The target is a transcriptional regulator, or possibly one domain of it. Its binding site is largely helical, with hydrophobic side chains set among charged and polar ones.

Target sequence: MNRLSNAQLKAFDEWLFDYRFIDNKIALRKLELQTDMNTEVDKNIGGGRSNFVSKVTEDVVSRWDSDRELKGLSNFKEAVIATLNLLDEELTDIFNLRWGVGSSNTWEEIAYTRHLSRKSIYRKRERILEIFSKKIGM

Starting minibinder, 66 residues: SEDFSRFDPELRRVLEILQRLLDAAMASGSPEAKRALIRIIRFLLREMILPQEAREIMNRMIRQLQ

Here is the predicted structure of the unmutated complex.
């Protein structure tokens, strides 16, 4: 159960790149929910929608709380934060070099930067990904 | 009318939605619609990680609505 397959490790590694965009993804989904009520209105002139302001601003919090995609994004963000809270300083630095905002490092580049062997960096990668897998309920 | 293709996909989509809302608010002339859109843009300026170019675009949108 605690050992991830190579395929699982690759999938989680790729998935964690979403963390650097997560605030923007959440903001975009919130904006989409604010505007979705307008997409069901007929585009013919019969709409007369001078009151669209109240639909955009007043009802949106209830829609945010019920939206499955937004909940999924929030749960992903919370799982990553919980993972980071369990990492020591070294693993936190490795996490940020790999998946942080603006990062583009390969694992070999991180190993070079941290003065770690290839075996050591991949063991640390596995450790981070195992912690994350437990926080997302795997 | 604006070309946002240079921005990452999430930011591009946000700017496209904001441009559509800006056009609608300006066409309607509704002070309530303009104020609501200003609030939305300010929320996004607080919550998003934005390059300076995008911040300037969004600030220009606020100025047009005022």
């Amino acid at each position: 159960m605690n050992r991830l397959s190579n395929a699982q490790l690759k999938a989680f590694d790729e998935w964690l790149f979403d963390y650097r965009f997560i605030d923007n993804k959440i903001a975009l989904r919130k904006l989409e929910l604010q505007t979705d009520m307008n997409t069901e209105v007929d585009k013919n002139i019969g709409g007369g929608r001078s009151n669209f302001v109240s639909k955009v601003t007043e009802d949106v919090v209830s829609r945010w709380d019920s939206d499955r995609e937004l909940k999924g994004l929030s749960n992903f963000k919370e799982a990553v934060i919980a993972t980071l809270n369990l990492l020591d300083e070294e693993l936190t630095d490795i996490f940020n070099l790999r998946w942080g905002v603006g990062s583009s490092n390969t694992w070999e580049e991180i190993a070079y930067t941290r003065h770690l062997s290839r075996k050591s960096i991949y063991r640390k990668r596995e450790r981070i990904l195992e912690i994350f897998s437990k926080k997302i309920g795997m | 009318s604006e070309d946002f293709s240079r921005f990452d996909p999430e930011l591009r989509r946000v700017l496209e939605i904001l441009q559509r809302l800006l056009d609608a608010a300006m066409a309607s002339g509704s002070p309530e619609a303009k104020r609501a859109l200003i609030r939305i843009i300010r929320f996004l300026l607080r919550e998003m990680i934005l390059p300076q170019e995008a911040r300037e675009i969004m600030n220009r949108m606020i100025r047009q609505l005022q």

Initially, the binder's first helix lay along target Lys25, Leu28, Leu31 and Thr35. Its second helix met target Lys30 and Val56, and the following loop reached target Asn24 and Ala27. Each candidate added one mutation to the reference, the best design up to that point. All structures and effects on binding were computed predictions, not measurements.

## Candidate 1: I40V

Variant I40V was predicted to be a severely compromised binder. Ile40, in the binder's second helix, had rested against target Val56, and with valine the complex could not be modelled reliably. Valine is just one carbon smaller, suggesting that this contact needed isoleucine's full reach.

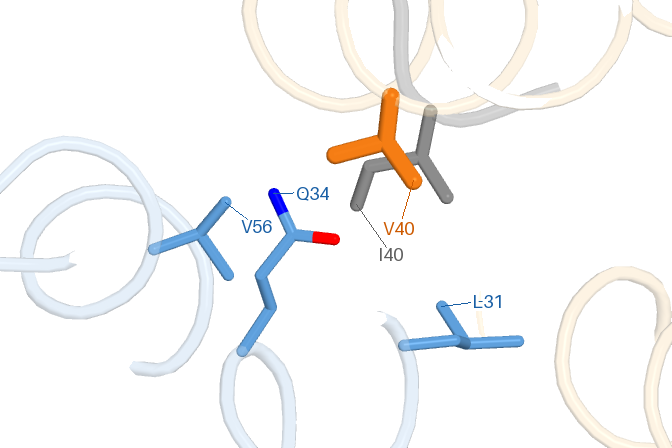
I40V, with the old side chain in gray, the new one in orange, and target Leu31, Gln34 and Val56 in blue. Dashes in these pictures mark polar contacts in a single prediction; only those that persist from model to model count as bonds in the text.

## Candidate 2: I17M

Against the reference, I17M lost heavily on predicted binding. Ile17, in the binder's first helix, had packed against target Leu31, whereas the variant found no convincing placement. Methionine is also hydrophobic, but its flexible, unbranched chain may have fitted less snugly.

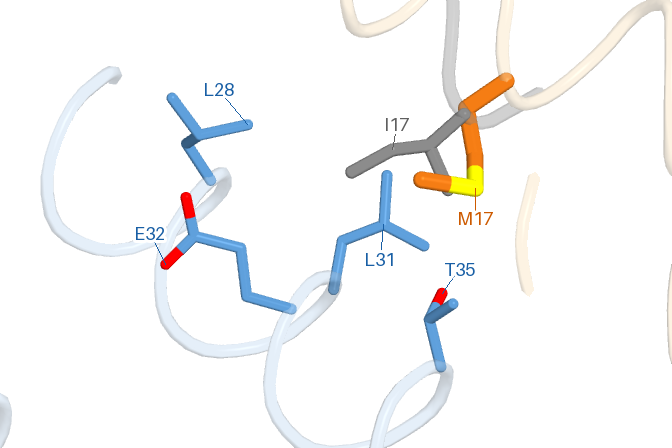
I17M beside target Leu28, Leu31, Glu32 and Thr35.

## Candidate 3: R13K

With R13K, computed binding appeared diminished. The binder's first-helix Arg13 had leaned on target Leu28, while lysine left the docking uncertain. Since the positive charge was preserved, arginine's length or flat guanidinium group probably mattered.

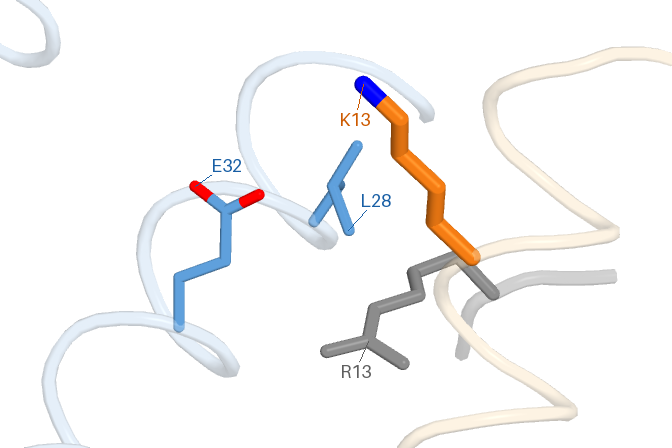
R13K near target Leu28 and Glu32.

## Candidate 4: V14M

The binder with V14M was expected to bind far less avidly than the reference. Its first-helix Val14 had touched both target Leu28 and Leu31. No dependable arrangement emerged with methionine, which was perhaps too long for the space against those leucines.

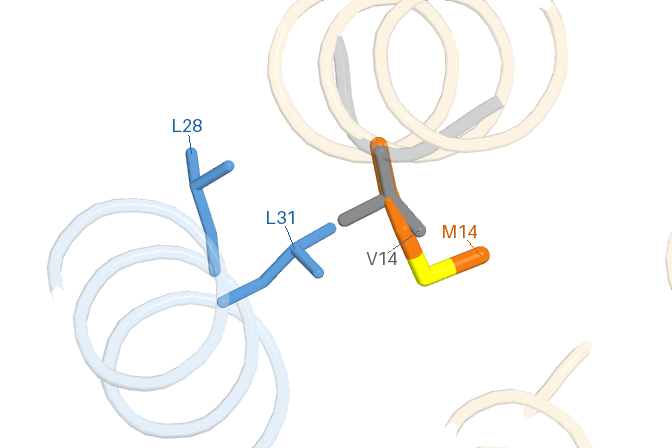
V14M overlaid on the reference pose, with target Leu28 and Leu31.

## Candidate 5: M48I

Under M48I, the modelled interface became much weaker. Met48, in the binder's loop, had lain against target Asn24 and Ala27, but isoleucine's contacts could not be assigned with confidence. Branching next to the backbone may have suited this spot poorly.

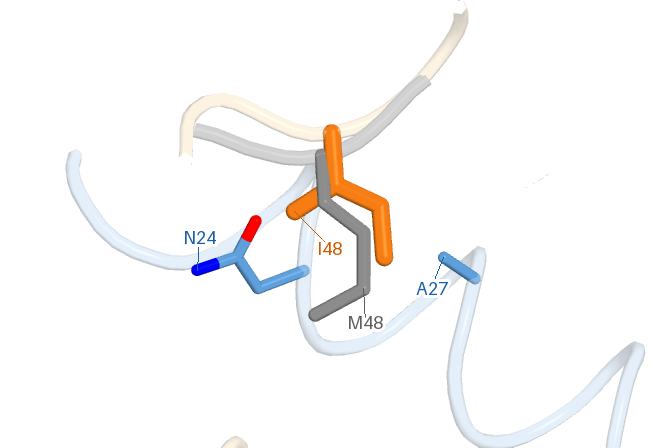
M48I overlaid on the reference pose, with target Asn24 and Ala27.

## Candidate 6: E32W

When E32W was applied, the hold on the target was predicted to weaken. The binder's Glu32, in its second helix, had made no consistent target contact, and the variant's placement was unreliable. The contacts therefore did not explain the loss.

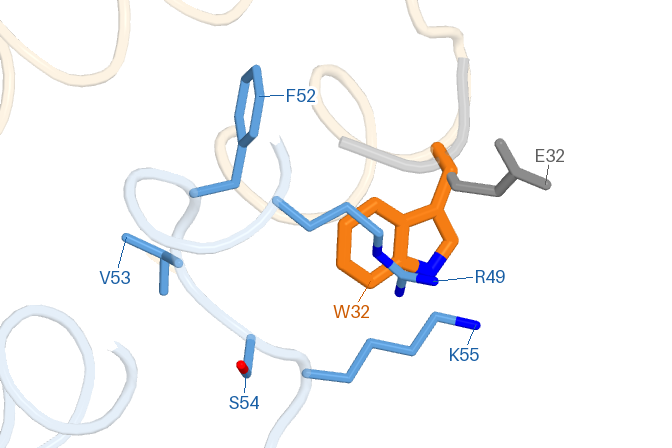
E32W near target Arg49, Phe52, Val53, Ser54 and Lys55.

## Candidate 7: M48T

Variant M48T behaved as a much poorer binder in the prediction. Threonine replaced the loop methionine that had met target Asn24 and Ala27, and no trustworthy complex resulted. Like isoleucine, threonine is shorter and β-branched, so both results suggested a need for a long, flexible side chain.

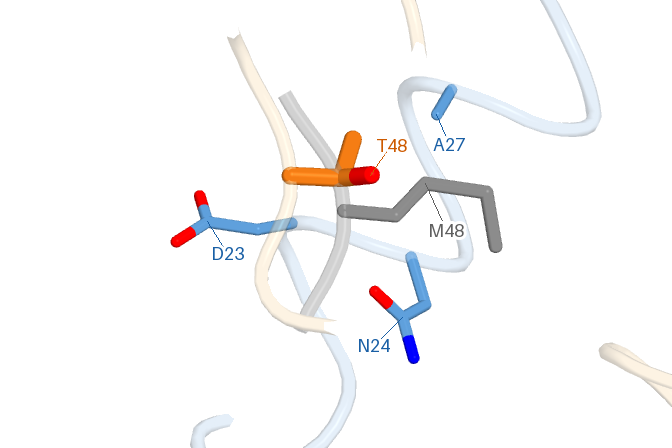
M48T overlaid on the reference pose, with target Asp23, Asn24 and Ala27.

## Candidate 8: A25I

Against the reference, A25I won on predicted binding. Ala25, in the binder's first helix, had lacked a stable target contact, whereas isoleucine reached target Phe52. The larger side chain plausibly buried more hydrophobic surface against the aromatic ring. This candidate became the reference.

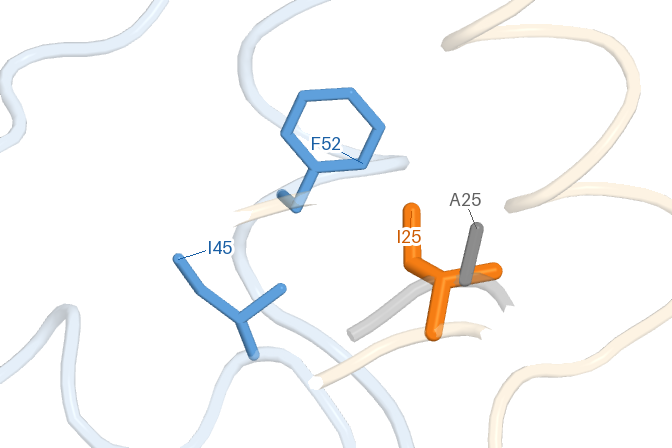
A25I beside target Ile45 and Phe52.

## Candidate 9: R13E

In the presence of R13E, modelled binding appeared sharply diminished. Binder Arg13 had rested on target Leu28, and glutamate left the binding mode unresolved. Shortening the side chain may have cost packing, as with lysine, while the reversed charge may also have repelled nearby target Glu32.

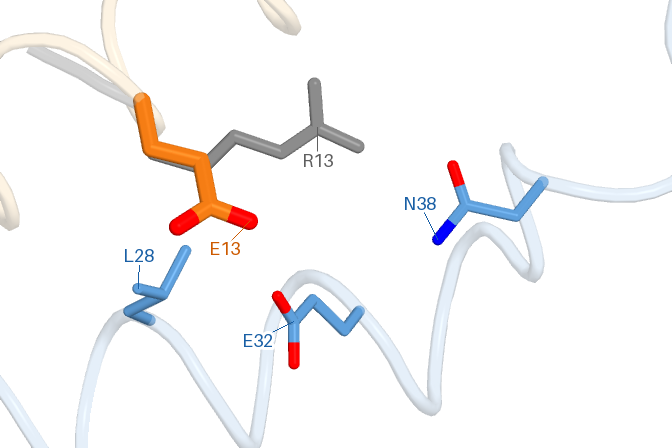
R13E overlaid on the reference pose, with target Leu28, Glu32 and Asn38.

## Candidate 10: E32Q

The binder with E32Q was expected to bind about as avidly as the reference. Its Glu32 had only grazed target Val53, and glutamine brushed target Arg49 and Val53. Charge seemed unimportant here, hinting that tryptophan's problem had been bulk. Glutamate was retained.

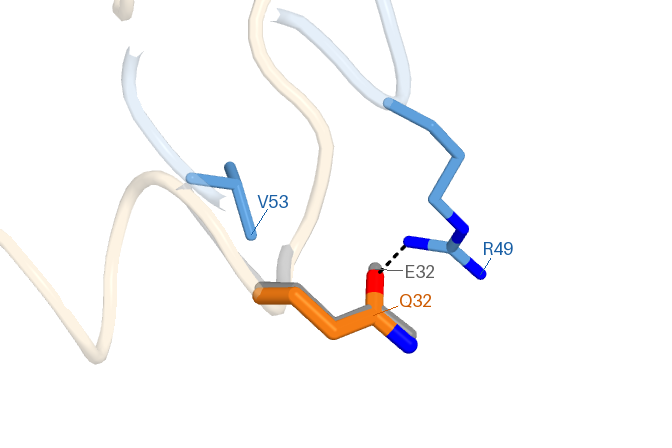
E32Q near target Arg49 and Val53.

## Candidate 11: I49T

Under I49T, the predicted interface became stronger. Both residues at this binder loop position hydrogen-bonded to target Asn24 through the backbone, so the contacts did not explain the gain. A polar side chain may simply have suited the surroundings better. I49T was carried forward alongside A25I.

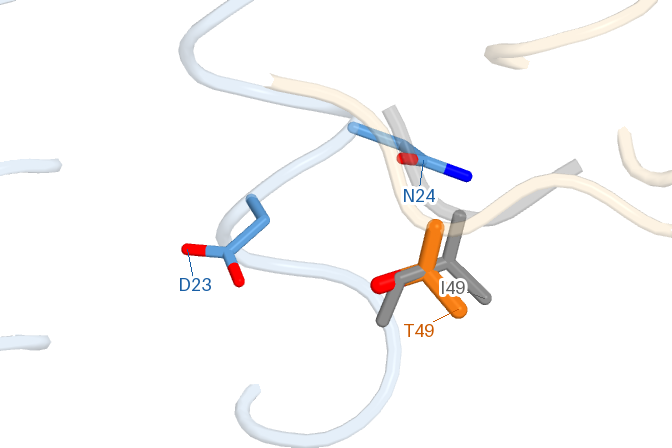
I49T beside target Asp23 and Asn24.

## Candidate 12: L21F

When L21F was applied, binding was predicted to weaken. Leucine and phenylalanine at this position in the binder's first helix both contacted target Thr35 and Phe52. The rigid ring gained no new partner and may have fitted the same space less comfortably.

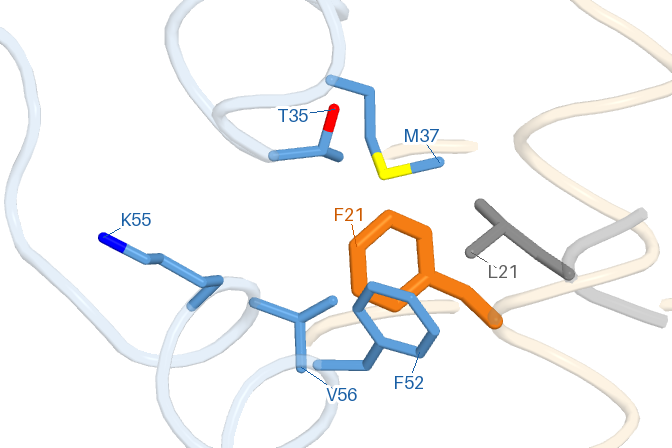
L21F among target Thr35, Met37, Phe52, Lys55 and Val56.

## Candidate 13: E10W

Variant E10W was modelled as a compromised binder. Glu10, in the binder's first helix, had touched target Asn24, Lys25 and Leu28, forming a salt bridge with the lysine. Tryptophan kept that packing and added target Phe21, but lost the bridge.

Elsewhere, binder Asp8 gained contact with target Phe21, and binder Leu21 and Ala24 with target Ile45, while binder Ile40 parted from target Gln34. The bulky ring may have disturbed the wider fit despite the added contacts.

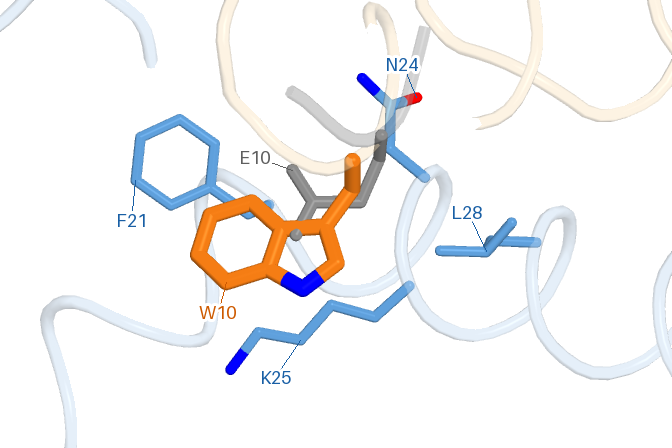
E10W beside target Phe21, Asn24, Lys25 and Leu28.

## Candidate 14: E10I

Against the reference, E10I came out ahead on predicted binding. Isoleucine also gave up the salt bridge while still packing against target Asn24, Lys25 and Leu28, and binder Ala24 gained contact with target Phe52. The bridge thus seemed dispensable, and a compact hydrophobic residue probably matched the leucine and the lysine's hydrocarbon stem better than glutamate or tryptophan. E10I joined the reference.

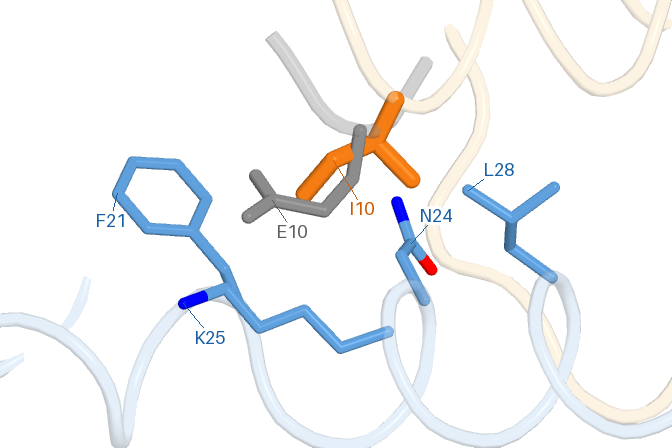
E10I beside target Phe21, Asn24, Lys25 and Leu28.

## Candidate 15: M58F

With M58F, computed binding appeared essentially unaffected. Neither residue at this position in the binder's third helix engaged the target steadily. Binder Ile10 picked up target Phe21, and binder Arg13 formed a salt bridge with target Asp42, without evident benefit. Methionine stayed.

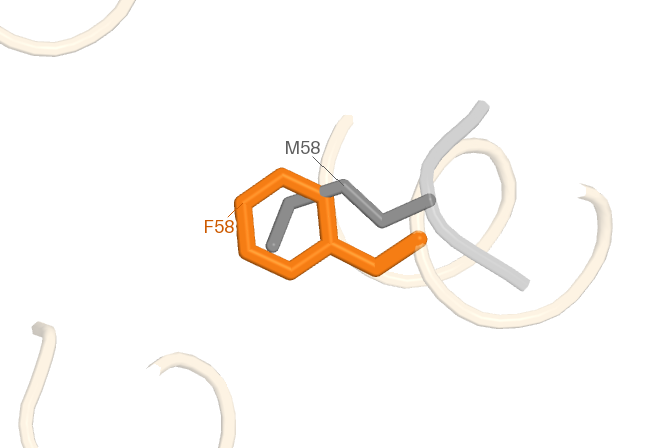
M58F, with no target residue close enough to be drawn.

## Candidate 16: P31Q

The binder with P31Q was expected to bind about as tightly as the reference. Neither proline nor glutamine at this second-helix position made a lasting target contact, which probably explained the tie. The mutation was not kept.

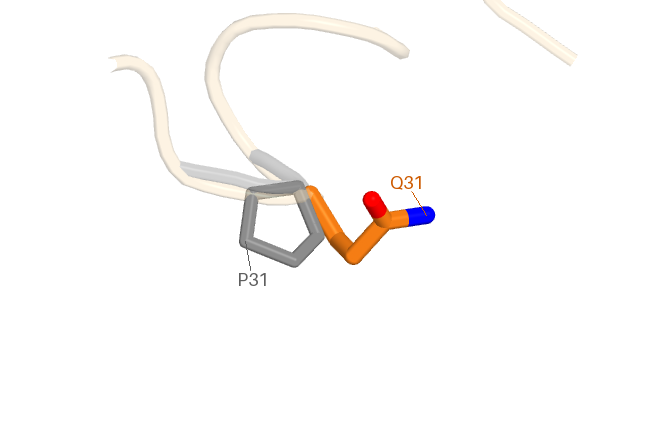
P31Q, with no target residue near enough to show.

## Candidate 17: I17A

Under I17A, the modelled interface became far weaker. Binder Ile17 had contacted target Leu31 and Met37, but alanine kept only Met37, and the binder shifted. Binder Leu18, Arg20 and Leu21 lost target Leu31, Phe52 and Val56, respectively.

A new contact from binder Ile10 to target Phe21 and a salt bridge from binder Arg13 to target Glu32 did not compensate. Together with I17M, this suggested that isoleucine's shape helped seat the whole first helix.

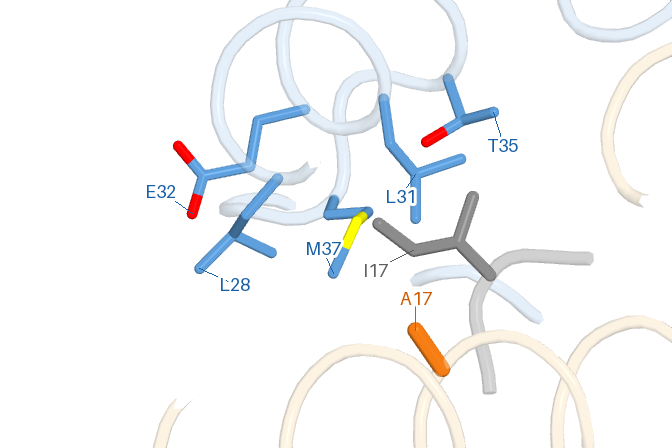
I17A among target Leu28, Leu31, Glu32, Thr35 and Met37.

## Candidate 18: T49Q

When T49Q was applied, binding was predicted to remain about the same. Glutamine preserved the binder loop's backbone hydrogen bond to target Asn24 and added a hydrogen bond to target Asp23. Such bonds compete with water, which may explain why this one brought no clear gain. Threonine was retained.

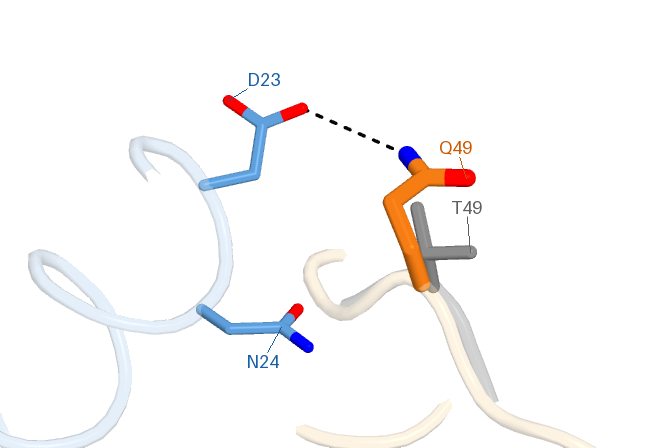
T49Q beside target Asp23 and Asn24.

## What the predictions favor

The best design combined A25I, I49T and E10I, and its predicted binding was far better than that of the starting design.

Final sequence: SEDFSRFDPILRRVLEILQRLLDAIMASGSPEAKRALIRIIRFLLREMTLPQEAREIMNRMIRQLQ

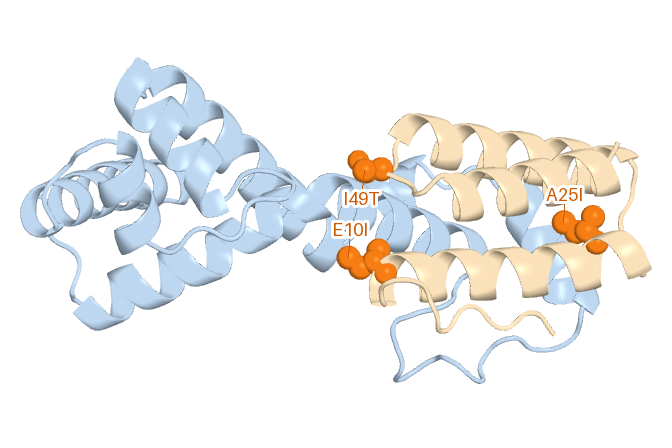
The final complex, with the target in pale blue, the binder in pale orange, and the side chains changed by E10I, A25I and I49T as orange spheres.

In this confidently modelled complex, the binder's first helix carried much of the interface. Its Ile10, Arg13, Val14, Ile17 and Leu18 covered the patch around target Leu28 and Leu31. Its Arg20, Leu21 and Ala24 met target Phe52, while its Ile25 now lay against target Val53 and Val56. From the second helix, Ala36 and Ile40 also reached target Val56, and binder Phe43 and Leu44 met target Lys30 and Ala27, respectively.

The predictions favor a binder with closely fitted, branched aliphatic side chains: isoleucine at 10, 17, 25 and 40, valine at 14 and leucine at 21. They also favor arginine at 13, flexible methionine at 48, and a polar residue at 49 whose backbone bonds to target Asn24. Binder positions 31 and 58 were indifferent to the changes tried, and 32 accepted glutamate or glutamine.

They disfavor large aromatic rings at binder positions 10, 21 and 32, methionine at 14 or 17, smaller residues at 17 or 40, β-branching at 48, and lysine or especially glutamate at 13. On this target, side-chain fit appeared to matter more than simply adding contacts.